The surface this nanobody covers is mostly β-strand, with a little loop alongside, and it mixes hydrophobic side chains with charged and polar ones. It belongs to an Rv3235 family protein from Nonomuraea, and the sequence shown may be just one domain. Everything said here about structures and binding comes from computed predictions, with nothing measured.

The target sequence is: MSSLPQHAAVSDPLVWGPPGASPDERKLRQLGQALAEVLSGRRPPESVADRLTDRAYRELVRAGRMIETKRPPFVGSPHVKEPKDGAVEMCLLVHCGERSHVLAVRLERRGVQWLCTDFETA

The starting nanobody, 118 residues long, is: QVQLQESGGGLVQPGGSLRLSCAASGFTINEYFMSWVRQAPGEGREWVSSIASKKNTLYYADSVKGRFTIARDNVKNTLYLLMDSLKSDDTAVYYCARLGFGPALTSWGQGTQVTVSS

Co-folded model of the target and the binder:
């Protein structure tokens, strides 16, 4: 029988830590990497659906392939800002060989998880 | 109200230099990841350079490394792009951008035209 492609999937939820704690930087980078892969057409959006609000997920699907690249994307370390309790914003460089992009991601606490509520690329 | 205003573009010969400025108001540029992005006619946007919030970590696209320098003046609340050794491929409208969220998810200036032609 057929086997599925073997790519690292972002399956771990970003869970709330103690009050005032921000999400782990490694998990933030993993989410940024997965989003960059979706935006470059190299990962199905469904693989990250439970990491986004319904609205943000619909926007991700509608965005489609916004990053044109011949090489797989590779993200740098996230630059993280906490504008208020329960909100995290991060910017990551997305390296695609000849061209690079910037990916901005907003996460908000929704229940016991951090969910992506908005994203933007340049 | 968040505003970004670029200036300093113009027509220059290959090998020439320009300094772009981006005057920011309504926020403190040191608190944000600030970027220069360019767009040539009929092309998609291309990230050029960024400077990290609060730290002096600088990032450059491979196409501009060694030729462009990003700088920040926190007293004047102004971002700069110093461009040397300009090539025809650098012809574009250059935008200053604050990437972030809330009502200003990404705020853009109006852009400044840089034209490199012989």
């Amino acid at each position: 029988m057929s086997s599925l492609p073997q790519h690292a999937a972002v399956s771990d939820p970003l869970v709330w830590g103690p009050p005032g704690a921000s999400p782990d930087e490694r998990k933030l980078r993993q989410l940024g990497q997965a989003l960059a892969e979706v935006l470059s057409g190299r990962r199905p959006p469904e693989s990250v659906a439970d990491r986004l609000t319904d609205r943000a997920y619909r926007e991700l699907v509608r965005a489609g392939r916004m990053i044109e690249t011949k090489r797989p994307p590779f993200v740098g370390s996230p630059h993280v800002k906490e504008p208020k309790d329960g909100a995290v914003e991060m910017c990551l460089l997305v390296h695609c060989g000849e061209r690079s992009h910037v990916l901005a991601v907003r996460l908000e606490r929704r229940g016991v998880q951090w969910l992506c509520t908005d994203f933007e690329t340049a | 109200q968040v505003q970004l205003q670029e200036s300093g573009g113009g027509l220059v010969q290959p090998g020439g230099s320009l300094r772009l400025s981006c005057a920011a108001s309504g926020f403190t540029i040191n608190e944000y990841f600030m970027s220069w992005v360019r767009q040539a006619p009929g092309e998609g946007r291309e990230w050029v350079s960024s400077i990290a919030s609060k730290k002096n970590t600088l990032y450059y696209a491979d196409s501009v490394k060694g030729r462009f320098t990003i700088a920040r003046d926190n007293v004047k609340n102004t971002l700069y792009l110093l461009m040397d050794s300009l090539k025809s491929d650098d012809t574009a409208v250059y935008y200053c951008a604050r990437l972030g969220f809330g009502p200003a998810l990404t705020s853009w200036g109006q852009g400044t035209q840089v034209t490199v032609s012989s």

Residues are numbered sequentially along each chain, without an antibody numbering scheme. Every replacement is in the binder, and each mutant is made from the incumbent, the best design so far. The starting design cannot be placed on the target with any confidence.

## Asparagine at 52

If we introduce p.Ala52Asn in CDR2, should we expect the binder to improve? No, expect a decline.

A small methyl side chain becomes a larger, polar amide. Neither version settles reliably on the target, so contacts cannot explain the result. The starting design remains the incumbent.

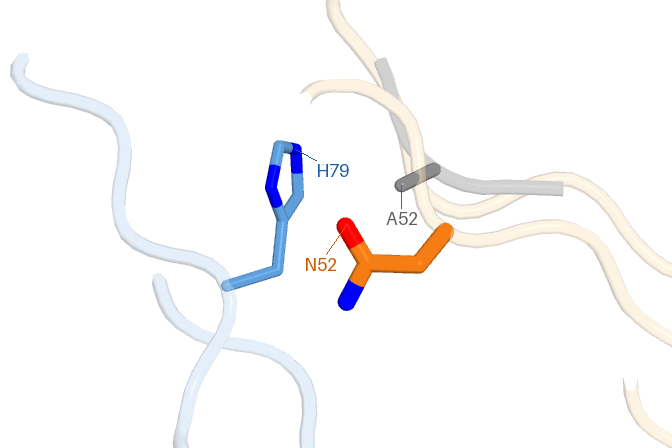
The p.Ala52Asn replacement is shown with the old side chain in gray, the new one in orange and the target's His79 in blue. Here and below, any dashes link polar atoms that lie close in one sampled model; the text follows the consensus of the predictions, so the two can differ.

## Positive charges in CDR3

What happens to binding if we go with p.Gly100Arg and p.Phe101Lys? It is predicted to get weaker.

A flexible glycine and an aromatic ring both give way to long, positively charged side chains. With no trustworthy placement before or after, we cannot say what they touch or which replacement matters. Neither is kept.

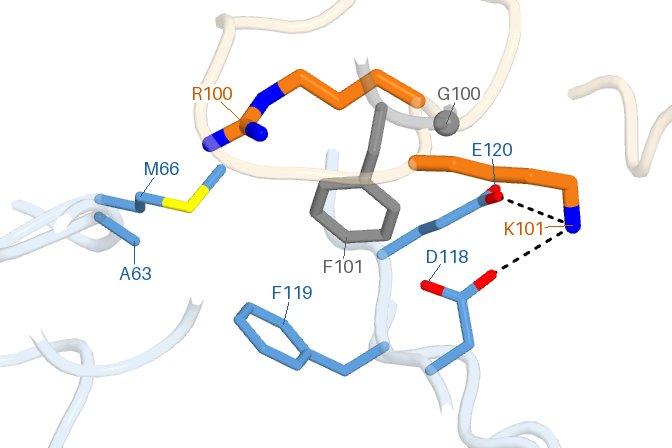
With the old binder laid onto the new pose, p.Gly100Arg and p.Phe101Lys appear near the target's Ala63, Met66, Asp118, Phe119 and Glu120.

## Isoleucines at 59 and 101

Do p.Tyr59Ile and p.Phe101Ile make the association with the target less stable? Yes, the modelled association becomes less stable.

CDR2 and CDR3 each trade a flat ring for a branched aliphatic chain. Ring shape may matter at one site or both, but the binder's position is still too uncertain to tell. We stay with the starting design.

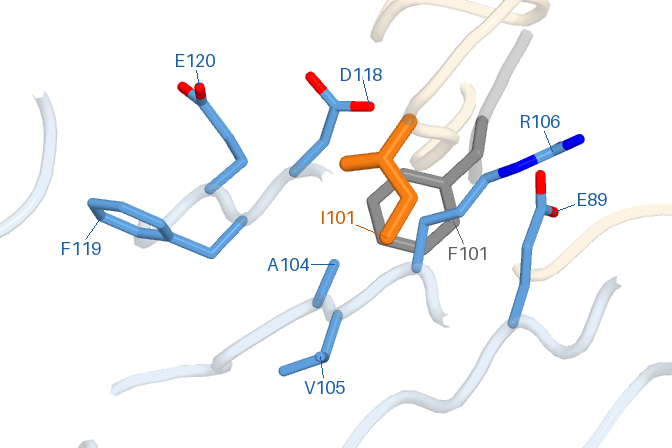
The p.Phe101Ile replacement is shown among target residues including Glu89, Ala104, Arg106 and Phe119.

## Serine at 106

In which direction does p.Thr106Ser shift affinity for the target? Upward: predicted affinity rises.

The binder now has a credible placement, in which its CDR3 residue Ser106 forms a hydrogen bond with the target's Glu120. Serine keeps threonine's hydroxyl but lacks its methyl group, which may let the hydroxyl turn more easily toward the carboxylate. This mutant becomes the incumbent.

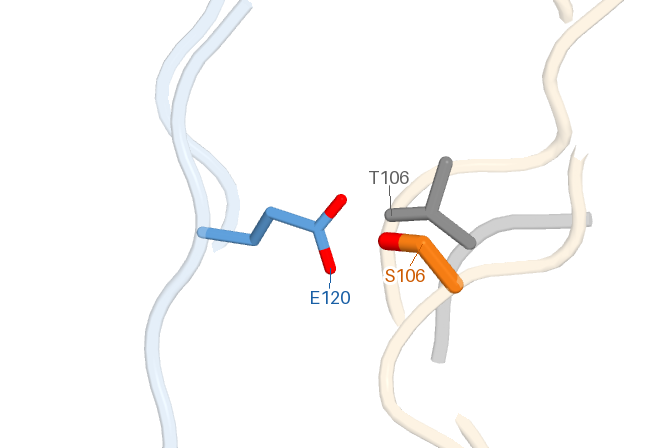
The p.Thr106Ser replacement is shown beside the target's Glu120.

## Valine at 99

True or false: p.Leu99Val strengthens binding? False; predicted binding gets weaker.

In the incumbent, Leu99 of CDR3 rests against the target's Val102 and Ala122. With valine, the binder can no longer be placed reliably. Both side chains are hydrophobic, so leucine's greater reach or different branching is the likely distinction. Leucine stays.

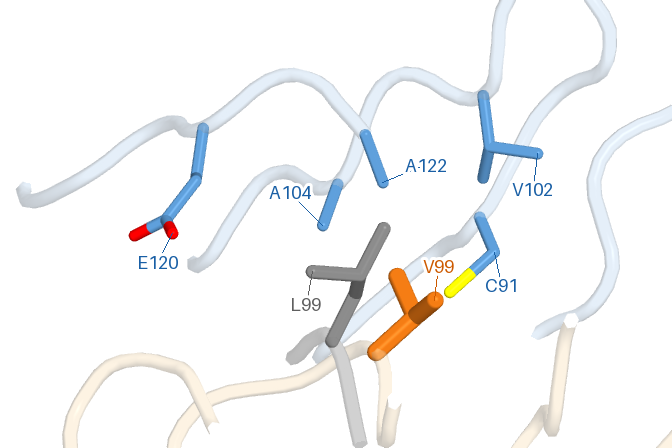
The p.Leu99Val replacement is shown with the target's Cys91, Val102, Ala104, Glu120 and Ala122.

## Histidine at 52, glutamate at 102

How does predicted affinity change with p.Ala52His and p.Gly102Glu? It holds about steady.

The binder's Ala52 only grazes the target's His79, whereas histidine lies against it. In CDR3, Glu102 retains glycine's backbone hydrogen bond to the target's Glu89, adds contact with its Pro83, and forms salt bridges with its Lys84 and Arg106. The new carboxylate also sits near the negative charge of the target's Glu89, and that repulsion may offset the gains. The incumbent is unchanged.

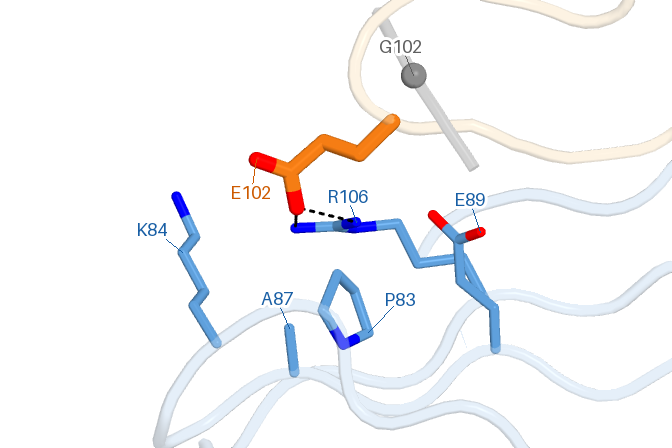
The p.Gly102Glu replacement is shown with the target's Pro83, Lys84, Ala87, Glu89 and Arg106.

## Tryptophan at 33

If we introduce p.Phe33Trp, should we expect an improvement? No, expect a large decline.

Phe33 in CDR1 nestles against the target's His79, Cys91 and Val102. With tryptophan there, the prediction no longer finds a dependable arrangement for the complex. The site probably fits a single ring and has too little room for the larger indole. We keep phenylalanine.

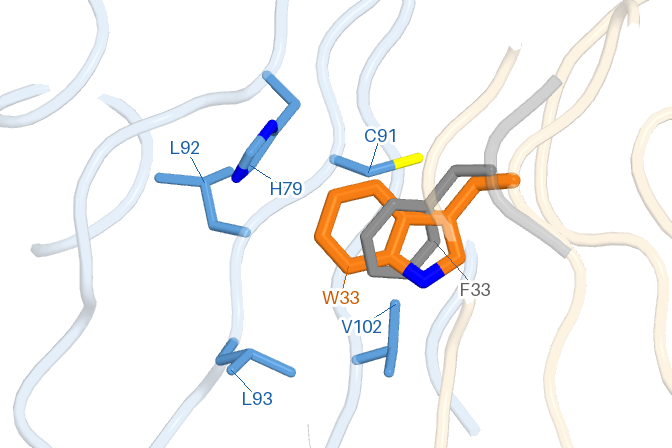
The p.Phe33Trp replacement is shown with the target's His79, Cys91, Leu92, Leu93 and Val102.

## Aspartate at 55, glutamine at 102

What happens to binding with p.Lys55Asp and p.Gly102Gln? It is predicted to improve greatly.

In CDR2, Lys55 has no consistent partner, while Asp55 brushes the target's His79, and the binder's Ala52 now settles against that histidine too. In CDR3, glycine's backbone hydrogen bond to the target's Glu89 gives way to glutamine's contact with the target's Arg106.

A neutral amide may suit this patch of mixed charges, and the charge reversal at 55 may help seat CDR2. Since the replacements arrive together, neither can claim the gain alone. Both are carried forward.

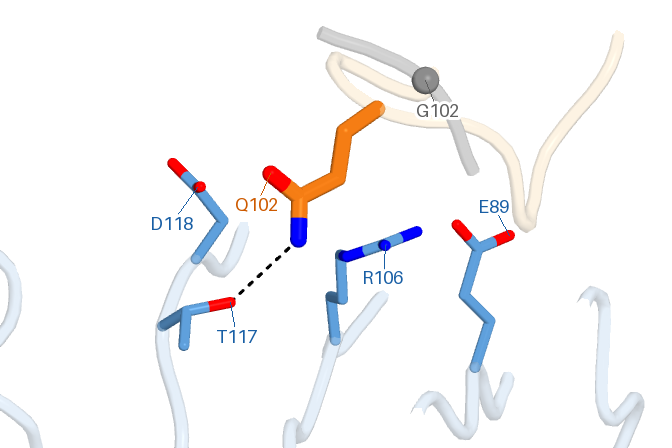
The p.Gly102Gln replacement is shown with the target's Glu89, Arg106, Thr117 and Asp118.

## Tryptophan at 31, arginine at 100

Do p.Glu31Trp and p.Gly100Arg make the association less stable? Yes, it is computed to be less stable.

Position 31 in CDR1 keeps its backbone hydrogen bond to the target's Lys81. The binder's Arg100 makes a salt bridge with the target's Glu89, which glycine scarcely reaches. However, the binder's Phe101 loses its backbone hydrogen bond to that same glutamate, and its Gln102 leaves the target's Arg106. The salt bridge may come at the price of a disturbed loop, though tryptophan could also contribute. Both replacements are dropped.

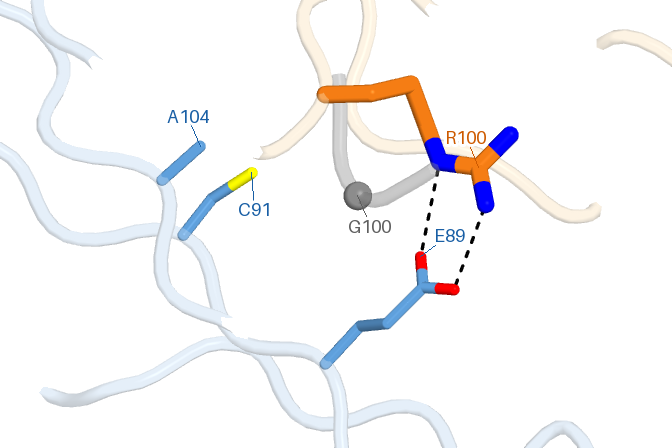
The p.Gly100Arg replacement is shown with the target's Glu89, Cys91 and Ala104.

## Valine at 99 in a new setting

Now that the binder carries Asp55 and Gln102, which way does p.Leu99Val shift affinity? Downward: predicted affinity drops.

Leucine contacts the target's Val102, and valine contacts both that residue and the target's Cys91. Elsewhere, though, the binder's Tyr32 parts from the target's Lys81, its Phe101 loses the backbone bond to the target's Glu89, and its Gln102 separates from the target's Arg106. Seating the shorter side chain may pull the loops out of position. Leucine stays again.

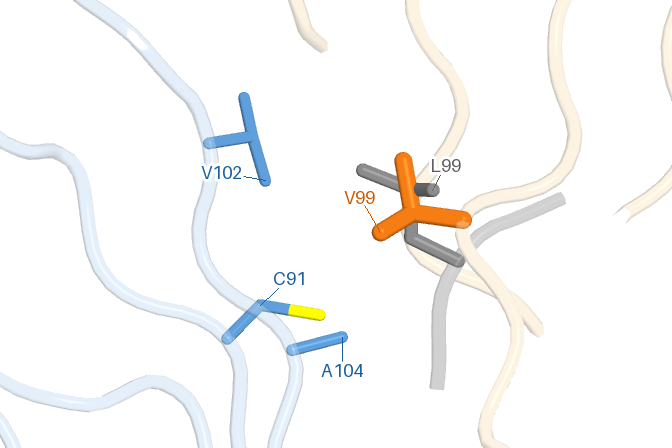
The p.Leu99Val replacement is shown with the target's Cys91, Val102 and Ala104.

## Serine at 30, alanine at 53

True or false: p.Asn30Ser with p.Ser53Ala strengthens binding? True, predicted binding improves.

Neither position 30 in CDR1 nor position 53 in CDR2 makes lasting contact with the target, before or after, so the contacts do not explain the gain. An effect on loop shape is possible. Both replacements join the incumbent.

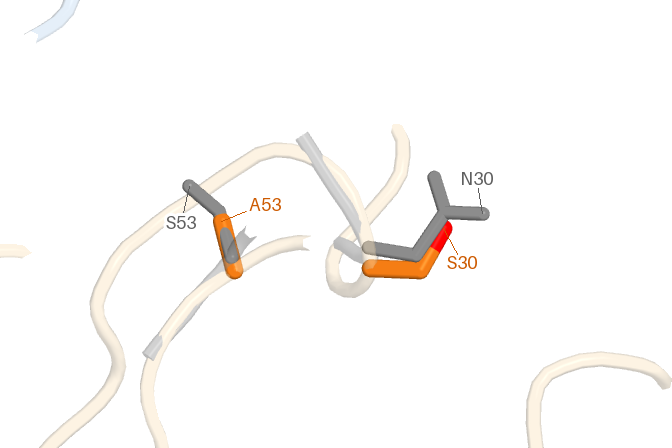
The replacements p.Asn30Ser and p.Ser53Ala are shown, with no target residue close enough to be drawn.

## Phenylalanine at 59, valine at 105

What change in predicted affinity follows from p.Tyr59Phe and p.Leu105Val? It falls sharply.

The binder's Tyr59 lies against the target's His79 and Leu93 and hydrogen-bonds to the histidine. Phenylalanine preserves the ring contacts but has no hydroxyl for that bond. In CDR3, Leu105 makes slight contact with the target's Glu120, which valine does not sustain, and the binder's framework Trp108 also comes away from the target's Ala122. The missing hydroxyl is a plausible cause, but so is a change in CDR3. We keep neither replacement.

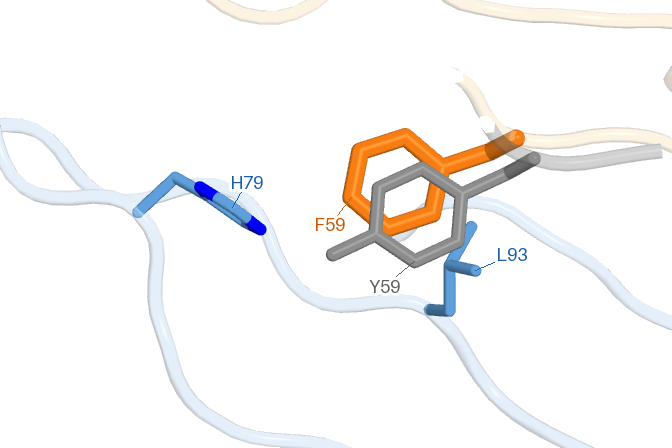
The p.Tyr59Phe replacement is shown with the target's His79 and Leu93.

## Histidine at 33, asparagine at 50

Should we expect p.Phe33His and p.Ser50Asn to improve the binder? No, expect a steep decline.

The binder shifts on the target. Its His33 lies against the target's Glu120, away from the His79, Cys91 and Val102 patch that phenylalanine covers. In CDR2, Ser50 skims the target's Val102, whereas Asn50 meets the target's Cys91. Together with the tryptophan mutant, this suggests that position 33 needs both the size and the nonpolar character of phenylalanine, although asparagine may share the blame. The incumbent stands.

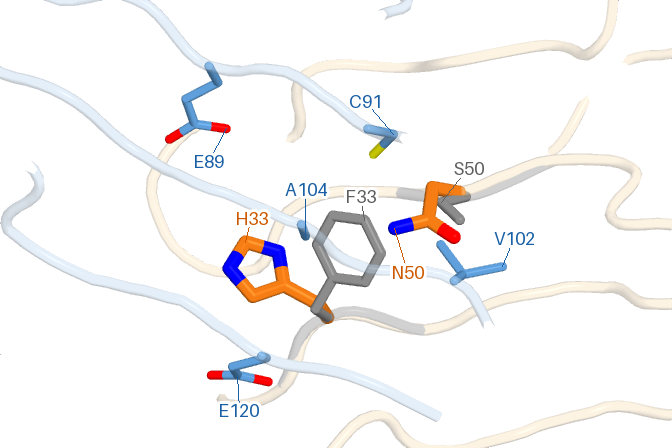
With the old binder laid onto the new pose, p.Phe33His and p.Ser50Asn appear with the target's Glu89, Cys91, Val102, Ala104 and Glu120.

## Arginines at 35 and 50

What happens to binding if we go with p.Ser35Arg and p.Ser50Arg? It is predicted to get much weaker.

Both serines, in CDR1 and CDR2 respectively, lie just within reach of the target's Val102. With the arginines, the binder has no reliable placement. Long, charged side chains probably crowd this hydrophobic spot and are costly to bury. The serines stay.

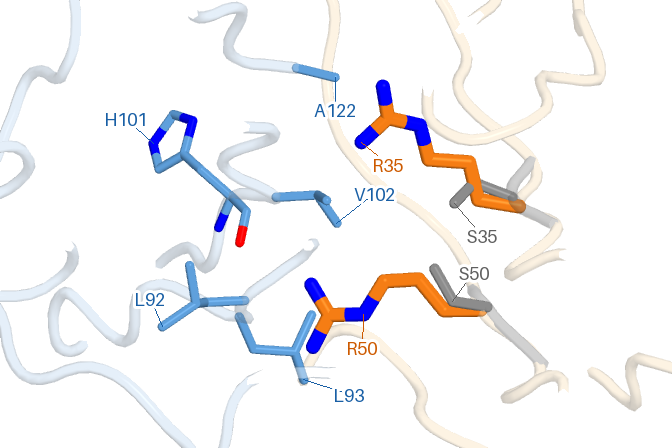
With the mutant laid onto the earlier design's pose, p.Ser35Arg and p.Ser50Arg appear with the target's Leu92, Leu93, His101, Val102 and Ala122.

## Glycine at 102, threonine at 106

Do p.Gln102Gly and p.Ser106Thr, which restore the starting residues, make the association less stable? Yes, the modelled complex loses stability.

In the current incumbent, Gln102 rests on the target's Pro83, while glycine only grazes the target's Glu89. The binder's Thr106 touches the target's Glu120 without making serine's hydrogen bond.

The rest of CDR3 rearranges as well. Its Phe101 loses packing against the target's Glu89, Ala104 and Val105, its Leu105 takes over the latter two, and its Leu99 gains the target's Cys91. These leucine contacts apparently do not make up the loss, and we keep glutamine and serine.

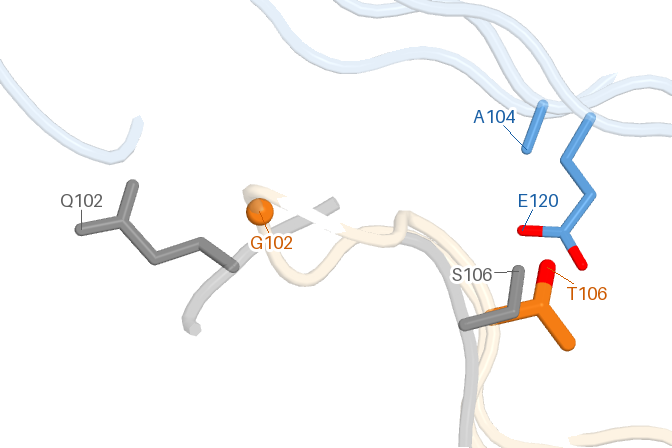
With the old binder laid onto the new pose, p.Gln102Gly and p.Ser106Thr appear with the target's Ala104 and Glu120.

## Isoleucine at 35

In which direction does p.Ser35Ile shift affinity? Downward: affinity is expected to drop.

Serine lightly touches the target's Val102, and isoleucine makes only glancing contact with the target's Val102 and Ala122. So small a difference does not explain the decline, though it agrees with the arginine mutant in suggesting limited room at 35. Serine is retained.

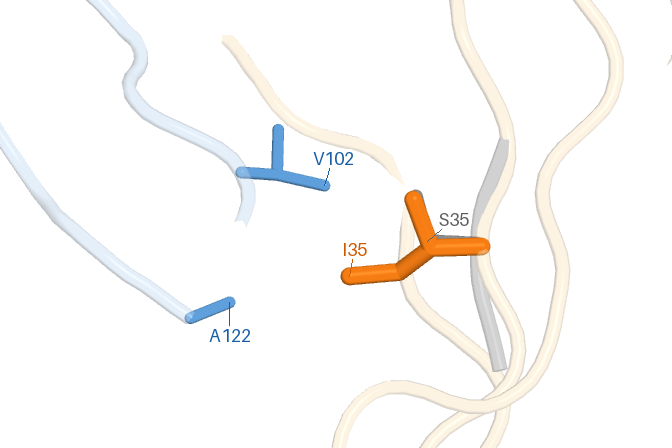
The p.Ser35Ile replacement is shown with the target's Val102 and Ala122.

## What the target wants

The best design overall carries p.Asn30Ser, p.Ser53Ala, p.Lys55Asp, p.Gly102Gln and p.Thr106Ser. It is predicted to bind far better than the starting nanobody, and its interface is modelled with moderate confidence.

Its sequence is: QVQLQESGGGLVQPGGSLRLSCAASGFTISEYFMSWVRQAPGEGREWVSSIAAKDNTLYYADSVKGRFTIARDNVKNTLYLLMDSLKSDDTAVYYCARLGFQPALSSWGQGTQVTVSS

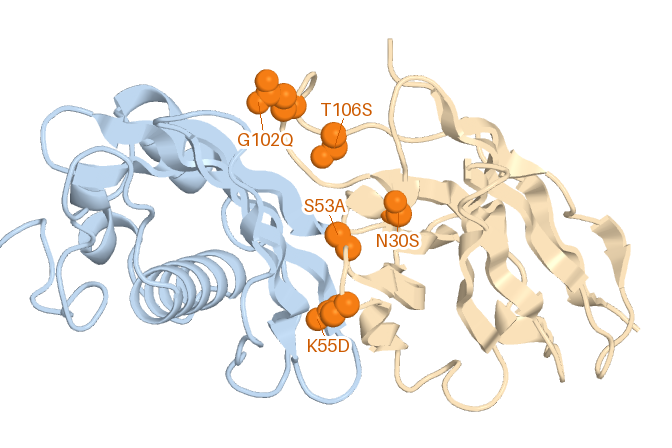
The whole final complex is shown with the target in pale blue, the binder in pale orange and the side chains that differ from the start as orange spheres.

The predictions favor closely fitted aromatic and hydrophobic side chains across the target's strands. Phenylalanine at 33 covers the target's His79, Cys91 and Val102, and leucine at 99 reaches the same valine. Tyrosine at 59 offers a ring to the target's His79 and Leu93 and a hydrogen bond to the histidine. Phenylalanine at 101 lies among the target's Ala104, Val105, Arg106, Asp118 and Phe119, with its backbone bonded to the target's Glu89.

Around this core, they favor serine at 106 for its hydrogen bond to the target's Glu120, and a small alanine at 52 against the target's His79. Neutral glutamine at 102 with aspartate at 55 is favored as a pair, as is serine at 30 with alanine at 53.

The framework also takes part, although no mutant tests it. The binder's Arg45 bonds to the backbone of the target's Thr121, and its Glu46 forms a salt bridge with the target's Arg99. Its Trp47 covers the target's Leu93, Ser100 and Val102, and its Trp108 engages the target's Glu120 and Ala122.

The predictions argue against a larger ring at 33, bulk at 35, asparagine at 52 and valine at 99. With less certainty, because the replacements come in pairs, they also disfavor histidine at 33, larger residues at 50, arginine at 100, a shorter chain at 105, and giving up tyrosine at 59 or phenylalanine at 101. On this surface, they favor preserving the fit of the loops over adding a contact or salt bridge that disturbs it.